# Side-chain preferences at an antibody interface with the protease Prp

The surface covered by the antibody Fv comprised a largely helical face, the β-strands beside it and flanking loops bearing acidic residues. It belonged to the ribosomal processing cysteine protease Prp of Phascolarctobacterium. All structures and effects on binding were computed rather than measured.

Target sequence: MVSVDLFRNRQGMITGYKVSGHAGYSEEGSDIVCSAVSALTQAPLLGLEKHLKLNPSYVVNQEDGIFEVALNSAPTDLTEAILQTMIYGVESIARQCPQYVRIQEHRR

Starting Fv: VH: QVQLVQSGAEVKKPGASVKVSCKAFGYTFTKRAIHWVRQAPGQGLEWVGWINPKSGGTRYAQKFQGRVTMTRDTSISTAYMELSRLRSDDTAVYYCARGGKGMGYALNSWGQGTMVTVSS VL: DIQMTQSPSSVSASVGDRVTIACQASQYVIYNLNWYQQRPGKAPQLLIYAVILRQSGVPSRFSGSGSGTDFTLTINSLQPEDFATYYCQQDFILRLTFGGGTKLEIK

The two are predicted to dock like this:
């Protein structure tokens, strides 16, 4: 199971996200789902850093399979566009493969 | 502590096959991919492929597709790589390495290497 | 497959120097870029993963940077044990590939 946890502020703007677990080694095709989620959840860093010139932080824990991203600045319509695009892609995968991918939301 | 111990050096003739073993210690064998990487003398690193030790699923570099077979025996925590129809340019040190979890496949533990020499 | 081009192929430097090593991917690899150190006669060892993250036990004088297609390994204040060959490696999605290596030699 790959879990994508979304963190939103009181205004509903995304402030960060966490990807944990993996689709597992137990089933054929699960590595394709992991790869798709990995690409979707890493691509926002390029938009935030290269296009918006921001300094988001990320943490990777290889032993526990954790990848976490935090905005270090106030969310904007542009950061929302980048991050919401990721969410739509992950949601599409989760609908097709609910046994492999889950999305959860959290307020901060 | 994580350790990968490989089988000993092999000398083969062109056209033969070789099977190299990699025994894992210090972690749950089925929880991490095993990769194979080779290095010809004086040359760089070349990825051969990986195996999922739980499912037995594999992925090979295109160059080796059709010549390499990766297997494992979970009862003895051992991975295997077999390379067939050997050529002189298959002479290399063959490493097994353990991948990370989650995002990417950084190779965080390596075996000692197995020298395979192919000569006529 | 994604080709990884390292430059330079070799560099001579002195203890205490700062050295940079470049790695370029033929396609976007985003943040799926790792660095390995290989001392003569030894297996490679993971140095940096996910572009910037140091493997446990790696000194802070090693740092990674870059994104997308262009990546750099920087070694500040070289030590005698740092003279080795360095490899970049992408692990984006399907298959892994290594750069050609950069040999760091004592001047």
């Amino acid at each position: 199971m790959v879990s994508v946890d979304l963190f939103r502020n009181r205004q509903g703007m995304i402030t960060g996200y966490k990807v944990s677990g993996h689709a597992g080694y137990s089933e054929e095709g699960s590595d394709i789902v992991c790869s798709a989620v990995s690409a979707l959840t890493q691509a926002p860093l390029l938009g935030l850093e290269k296009h918006l010139k921001l300094n988001p932080s990320y943490v990777v824990n290889q032993e526990d399979g954790i990848f976490e991203v935090a905005l270090n600045s106030a969310p904007t319509d542009l950061t929302e566009a980048i991050l919401q695009t990721m969410i739509y892609g992950v949601e599409s995968i989760a609908r097709q493969c609910p046994q492999y991918v889950r999305i959860q939301e959290h307020r901060r | 502590q994580v350790q990968l111990v490989q089988s000993g050096a092999e000398v083969k003739k062109p056209g033969a096959s070789v099977k190299v073993s990699c025994k894992a210690f210090g972690y749950t064998f089925t929880k991490r991919a095993i990769h194979w990487v080779r290095q010809a003398p004086g040359q760089g690193l070349e990825w051969v492929g990986w195996i999922n030790p739980k499912s037995g699923g594999t992925r090979y570099a295109q160059k080796f597709q059709g010549r390499v077979t990766m297997t494992r025996d979970t009862s003895i925590s051992t991975a295997y790589m077999e390379l067939s129809r050997l050529r002189s340019d298959d002479t290399a040190v063959y490493y097994c390495a353990r991948g990370g979890k989650g995002m990417g496949y950084a190779l965080n533990s390596w075996g000692q290497g197995t020298m395979v020499t192919v000569s006529s | 497959d994604i080709q990884m081009t390292q430059s330079p192929s070799s560099v001579s430097a002195s203890v205490g120097d700062r050295v940079t090593i470049a790695c370029q991917a033929s396609q976007y690899v985003i943040y799926n870029l790792n660095w390995y150190q290989q001392r003569p006669g030894k297996a490679p060892q993971l140095l940096i993963y996910a572009v910037i993250l140091r493997q446990s036990g790696v000194p802070s004088r090693f740092s990674g940077s870059g994104s997308g297609t262009d990546f750099t390994l920087t070694i500040n204040s070289l030590q005698p044990e740092d003279f080795a060959t360095y490899y970049c490696q992408q692990d984006f999605i399907l298959r892994l590939t290594f750069g050609g290596g950069t040999k760091l030699e004592i001047k």

Binder residues carry the prefix H: or L: for the heavy or light chain, and unprefixed residues belong to the target. Numbering is sequential along each chain and follows no antibody scheme. Each candidate was made from, and compared with, the best design so far, termed the incumbent.

## The junction of helix and strands

The first candidate carried L:Y31E in CDR-L1, where the tyrosine lay against Leu45, Leu46 and Tyr58 and hydrogen-bonded to Glu49. Predicted recognition of the target was far poorer than in the starting design, which remained the incumbent. The variant could not be placed reliably, so its contacts were uncertain. Glutamate probably sacrificed hydrophobic packing while bringing a negative charge close to Glu49.

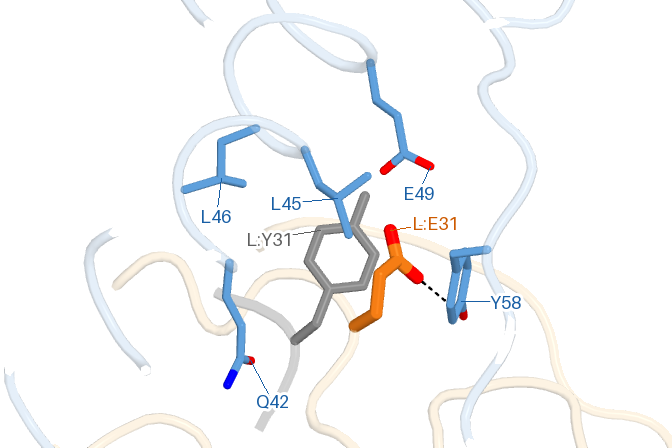
The L:Y31E site, with the old side chain in gray, the new one in orange and target residues Gln42, Leu45, Leu46, Glu49 and Tyr58 in blue. Dashes in these pictures mark polar contacts in a single prediction; the text counts only contacts that most of the models share.

H:G104F added a ring to CDR-H3 at a glycine that had no persistent target contact. The mutation was predicted to make the Fv a tighter binder and was carried forward. H:Phe104 rested against Gln42, Val60 and Phe67, and the backbone of L:Tyr31 gained a hydrogen bond to Gln42. The ring plausibly filled a vacant, partly hydrophobic space between the helix and the strands.

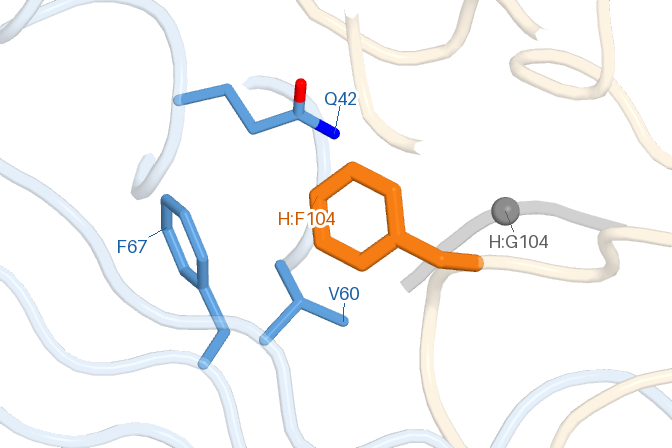
H:G104F with target residues Gln42, Val60 and Phe67.

H:Y105W/L:Y31L replaced two tyrosines together. H:Tyr105 had lain against Tyr25, while L:Tyr31 had engaged Gln42, Leu45, Leu46, Glu49 and Tyr58. The candidate brought no appreciable predicted gain or loss, and the incumbent stood. H:Trp105 only grazed Ala23 and Gln62. L:Leu31 kept the backbone bond to Gln42 and met Leu45, Tyr58 and Phe67, but no longer Leu46 or Glu49. Elsewhere, H:Lys101 lost contact with His22 and Glu63, and the H:Ala106 backbone replaced H:Asn108 as a partner of Gln62. Leucine may have preserved enough nonpolar packing, although the paired mutations could also have offset each other.

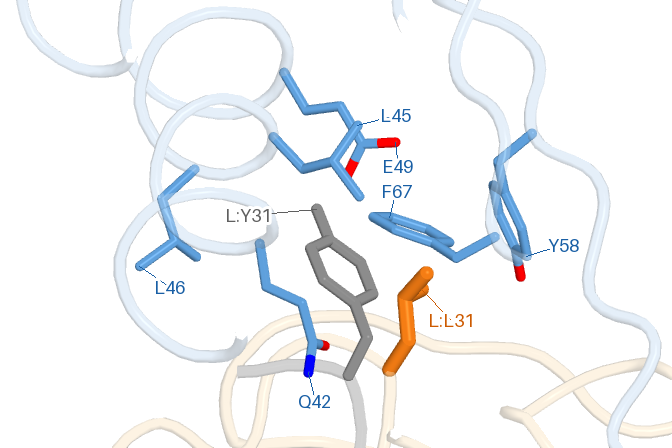
L:Y31L with target residues Gln42, Leu45, Leu46, Glu49, Tyr58 and Phe67.

## Around Gln62 and Tyr58

The CDR-H3 mutation H:N108Q lengthened an amide side chain that hydrogen-bonded to Gln62. It left modelled binding essentially as it was and was not retained. The glutamine touched Gln62 without that bond, while new hydrogen bonds joined the H:Ala106 backbone to Gln62 and L:Ser67 to Lys50. These exchanges may have roughly cancelled.

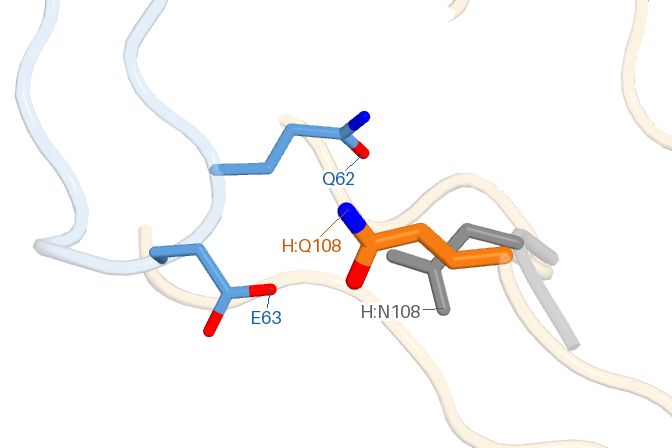
H:N108Q beside target residues Gln62 and Glu63.

L:Y31N put a small amide in place of the tyrosine that spanned Leu45, Leu46 and Tyr58 and bonded to Gln42 and Glu49. Computed affinity turned out lower, and the tyrosine was kept. L:Asn31 retained only the contact with Tyr58. Because asparagine is uncharged, the result suggested that losing reach and nonpolar surface was costly even without electrostatic repulsion.

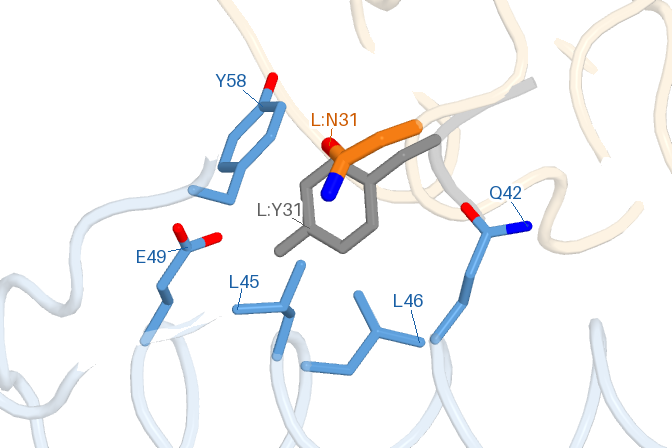
L:Y31N with target residues Gln42, Leu45, Leu46, Glu49 and Tyr58.

H:F104M/L:Y31H altered both the phenylalanine touching Gln42, Val60 and Phe67 and the tyrosine bridging the helix and Tyr58. Following these mutations, the target was expected to be bound less well than by the incumbent, and neither was adopted. H:Met104 reached only Val60. L:His31 hydrogen-bonded to Glu49 and Tyr58 and lay against the latter, but lost Gln42 and both leucines. More distant losses included the salt bridge from H:Arg59 to Asp31 and the contact of H:Trp50 with Tyr25. Reduced packing was a likely cause, though the blame could not be divided between the mutations.

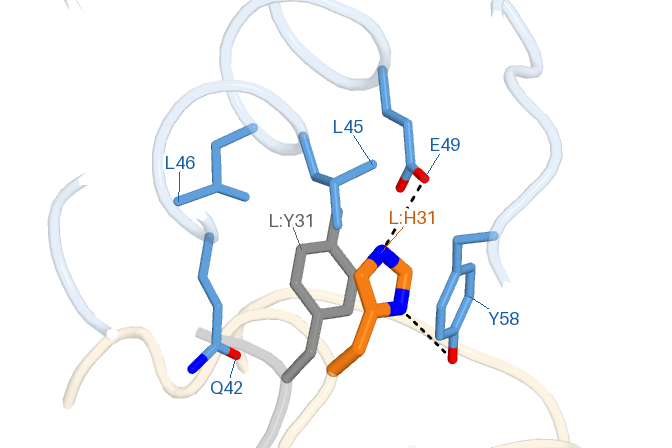
L:Y31H with target residues Gln42, Leu45, Leu46, Glu49 and Tyr58.

## CDR-L3 and the light-chain framework

L:L94G removed a CDR-L3 side chain that rested against Asp31. In this candidate, predicted recognition of the target improved, and it became the incumbent. The glycine made no lasting target contact itself. However, H:Tyr105 now touched Gly24 and hydrogen-bonded to its backbone, and L:Tyr49 bonded to the backbone of Val60, while L:Ala50 and L:Phe92 parted from Val60 and Ala39, respectively. Removing a bulky nonpolar group from beside a carboxylate, or freeing the loop backbone, may have let the Fv settle more favorably.

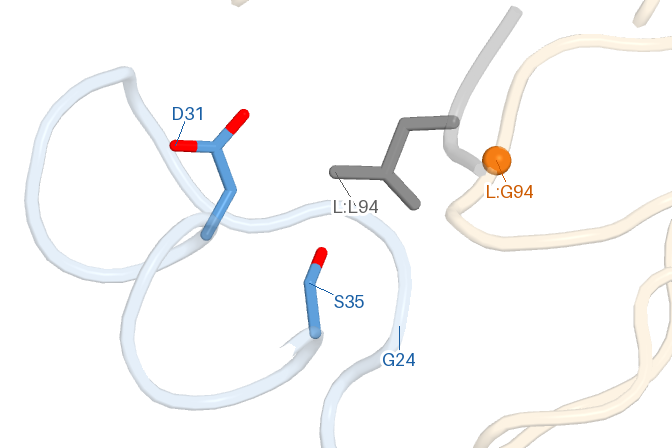
L:L94G with target residues Gly24, Asp31 and Ser35.

L:I93V shortened the neighboring isoleucine, which contacted Ser35. The Fv was predicted to be neither appreciably tighter nor looser, so isoleucine stayed. Valine preserved the Ser35 contact, although H:Tyr105 lost its hydrogen bond to Gly24. The extra carbon of isoleucine apparently contributed little.

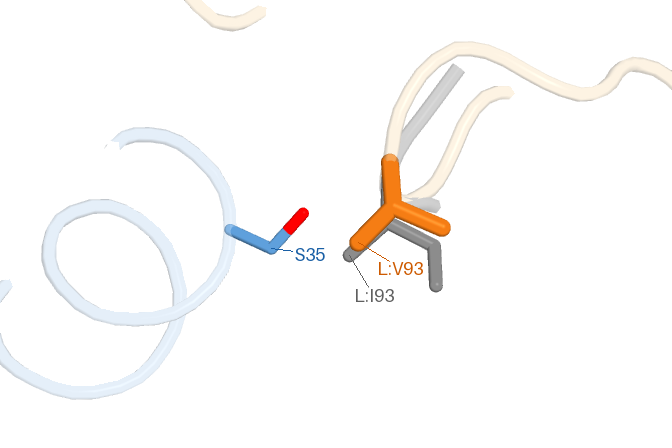
L:I93V beside target residue Ser35.

L:Y49H changed a framework tyrosine that lay against Val60 and Gln62 and hydrogen-bonded to the Val60 backbone. The candidate showed no clear gain or loss in computed binding and was set aside. Histidine still touched both residues, but the backbone bond disappeared, as did a hydrogen bond from L:Gln55 to Gln62. Covering this patch with a ring seemed to matter more than those polar interactions.

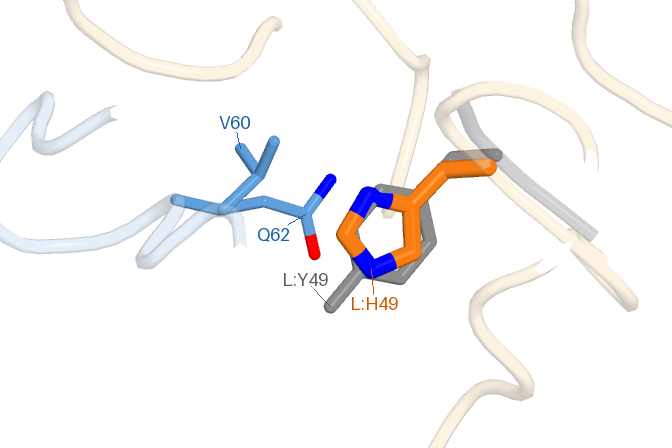
L:Y49H with target residues Val60 and Gln62.

## CDR-L1 and CDR-L2 along the helix

The CDR-L1 mutation L:I30L moved the branch point of a side chain that touched Gln42 and Leu46. It strengthened predicted binding and was carried forward. Leucine kept both contacts and also reached Ala39, while H:Met103 came against Gln42. Since the two isomers are alike in size and hydrophobicity, the gain probably reflected a better fit to the shape of the helix.

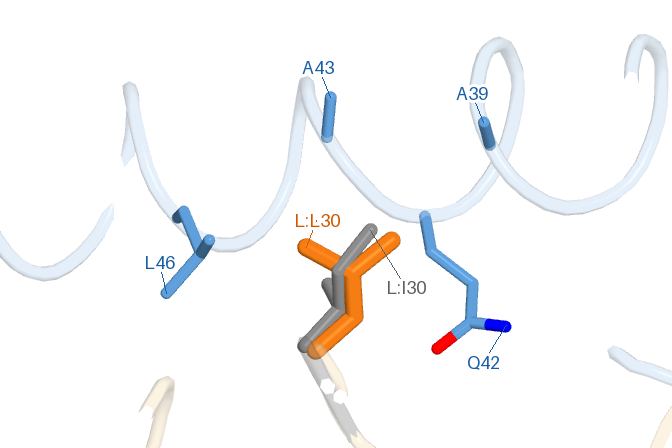
L:I30L with target residues Ala39, Gln42, Ala43 and Leu46.

L:Y28L/L:I52R replaced a CDR-L1 tyrosine that only brushed Lys50 and a CDR-L2 isoleucine that lay against Tyr58. Modelled affinity turned out higher, and both mutations entered the incumbent. L:Leu28 settled on Leu46, while L:Arg52 maintained the Tyr58 contact and formed a salt bridge with Glu49. Arginine can lay its aliphatic stem along a ring while presenting its charge to a carboxylate, and leucine suits an exposed hydrophobic partner. Either or both could have produced the gain, as neither was tested alone.

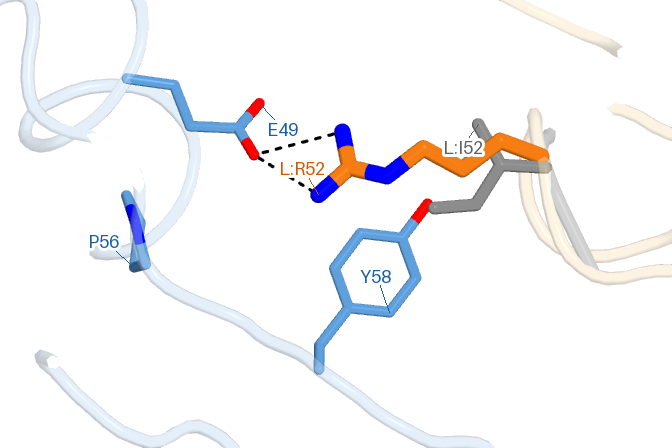
L:I52R with target residues Glu49, Pro56 and Tyr58.

L:Y31D substituted a short acid for the tyrosine, which by then supplemented its earlier contacts with hydrogen bonds to the backbones of Leu45 and Leu46. Following this mutation, the target was predicted to be bound far more weakly, and the incumbent was unchanged. L:Asp31 kept the backbone bond to Gln42 but lost the packing and placed its carboxylate near Glu49. New contacts nearby, including a hydrogen bond from L:Arg52 to Tyr58, evidently did not compensate. As with glutamate, repulsion probably compounded the loss of the ring.

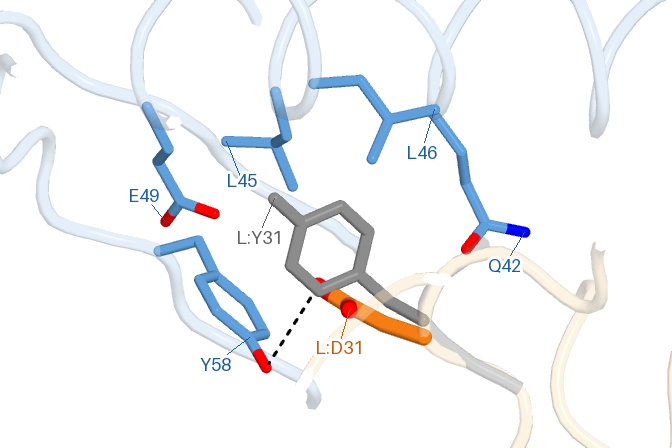
L:Y31D with target residues Gln42, Leu45, Leu46, Glu49 and Tyr58.

## Contacts with Ser35, Tyr25 and Gln62

L:I93F introduced an aromatic ring where isoleucine met Ser35. Predicted recognition was about equal to that of the incumbent, which was kept. Phenylalanine likewise touched only Ser35, and H:Ser55 lost contact with Glu27. Together with the valine result, this suggested a position tolerant of nonpolar side chains of different sizes.

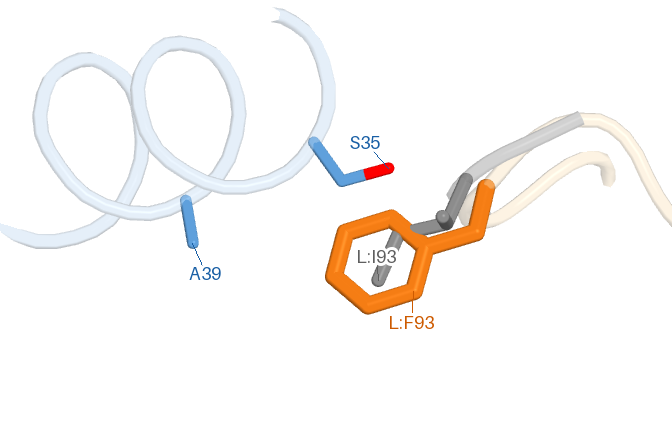
L:I93F with target residues Ser35 and Ala39.

H:Y105R placed a positive charge in CDR-H3, where the tyrosine lay over Gly24 and Tyr25. The mutation was expected to make the Fv neither notably tighter nor looser and was not adopted. Arginine still rested on Tyr25, although H:His35 lost its contacts with that residue and H:Asn52 lost its hydrogen bond to the Tyr25 backbone. The contacts did not explain why these losses cost so little.

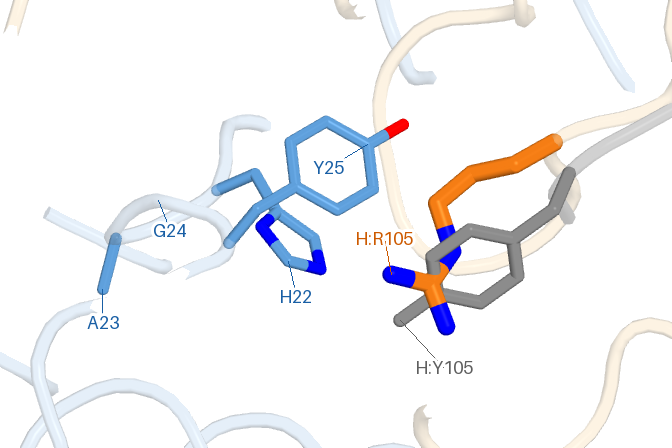
H:Y105R with target residues His22, Ala23, Gly24 and Tyr25.

H:N108S shortened the side chain that hydrogen-bonded to Gln62. The candidate gave no evident gain or loss in predicted binding, so asparagine remained. Serine had no stable target contact. The H:Gly100 backbone gained a hydrogen bond to Tyr25, whereas H:Arg32 lost its packing and hydrogen bond with Glu63, and H:Ser55 left Glu27. As with glutamine, the side-chain bond to Gln62 appeared dispensable.

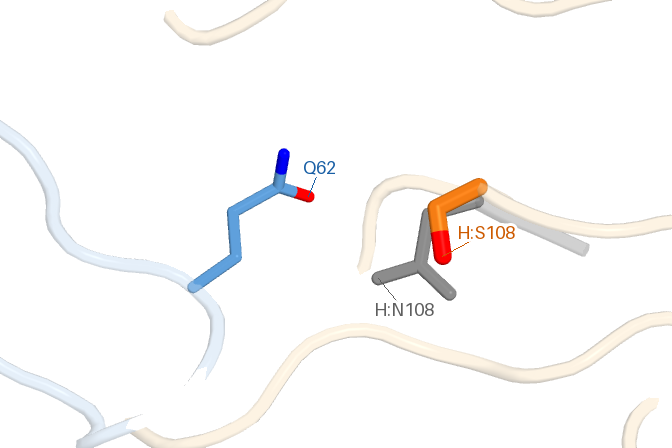
H:N108S beside target residue Gln62.

## The interface as a whole

The best design was H:G104F/L:Y28L/L:I30L/L:I52R/L:L94G. It was predicted to bind far better than the starting Fv, and its interface was modelled with confidence.

Final Fv: VH: QVQLVQSGAEVKKPGASVKVSCKAFGYTFTKRAIHWVRQAPGQGLEWVGWINPKSGGTRYAQKFQGRVTMTRDTSISTAYMELSRLRSDDTAVYYCARGGKGMFYALNSWGQGTMVTVSS VL: DIQMTQSPSSVSASVGDRVTIACQASQLVLYNLNWYQQRPGKAPQLLIYAVRLRQSGVPSRFSGSGSGTDFTLTINSLQPEDFATYYCQQDFIGRLTFGGGTKLEIK

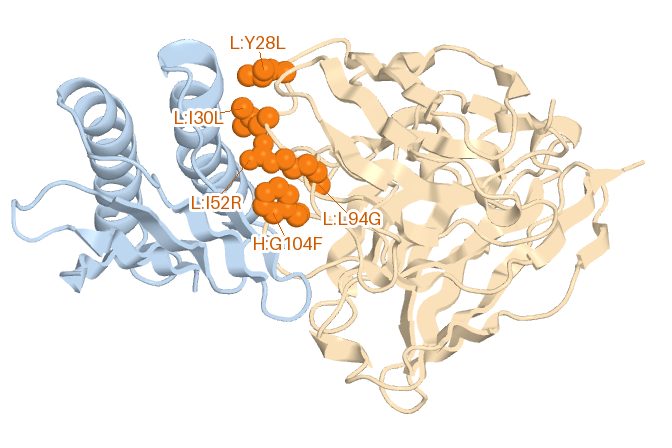
The final complex, with the target in pale blue, the binder in pale orange and side chains that differ from the start as orange spheres.

The predictions favored a binder that covered the nonpolar surface between the helix and the strands. This called for phenylalanine at H:104, against Val60 and Phe67, and tyrosine at L:31, spanning Leu45, Leu46 and Tyr58 while bonding to Glu49. Leucine was preferred to isoleucine at L:30, and glycine to leucine at L:94. Leucine at L:28 and arginine at L:52 were favored as a pair. H:Met103 against Phe67 and its neighbors, and the salt bridges from H:Arg32 and H:Arg98 to Glu63 and from H:Arg59 to Asp31, also featured in the final model, but these positions were never varied.

L:49, L:93, H:105 and H:108 accepted the replacements tried without predicted benefit. What the predictions most clearly disfavored was a smaller polar side chain at L:31, above all an acidic one facing Glu49.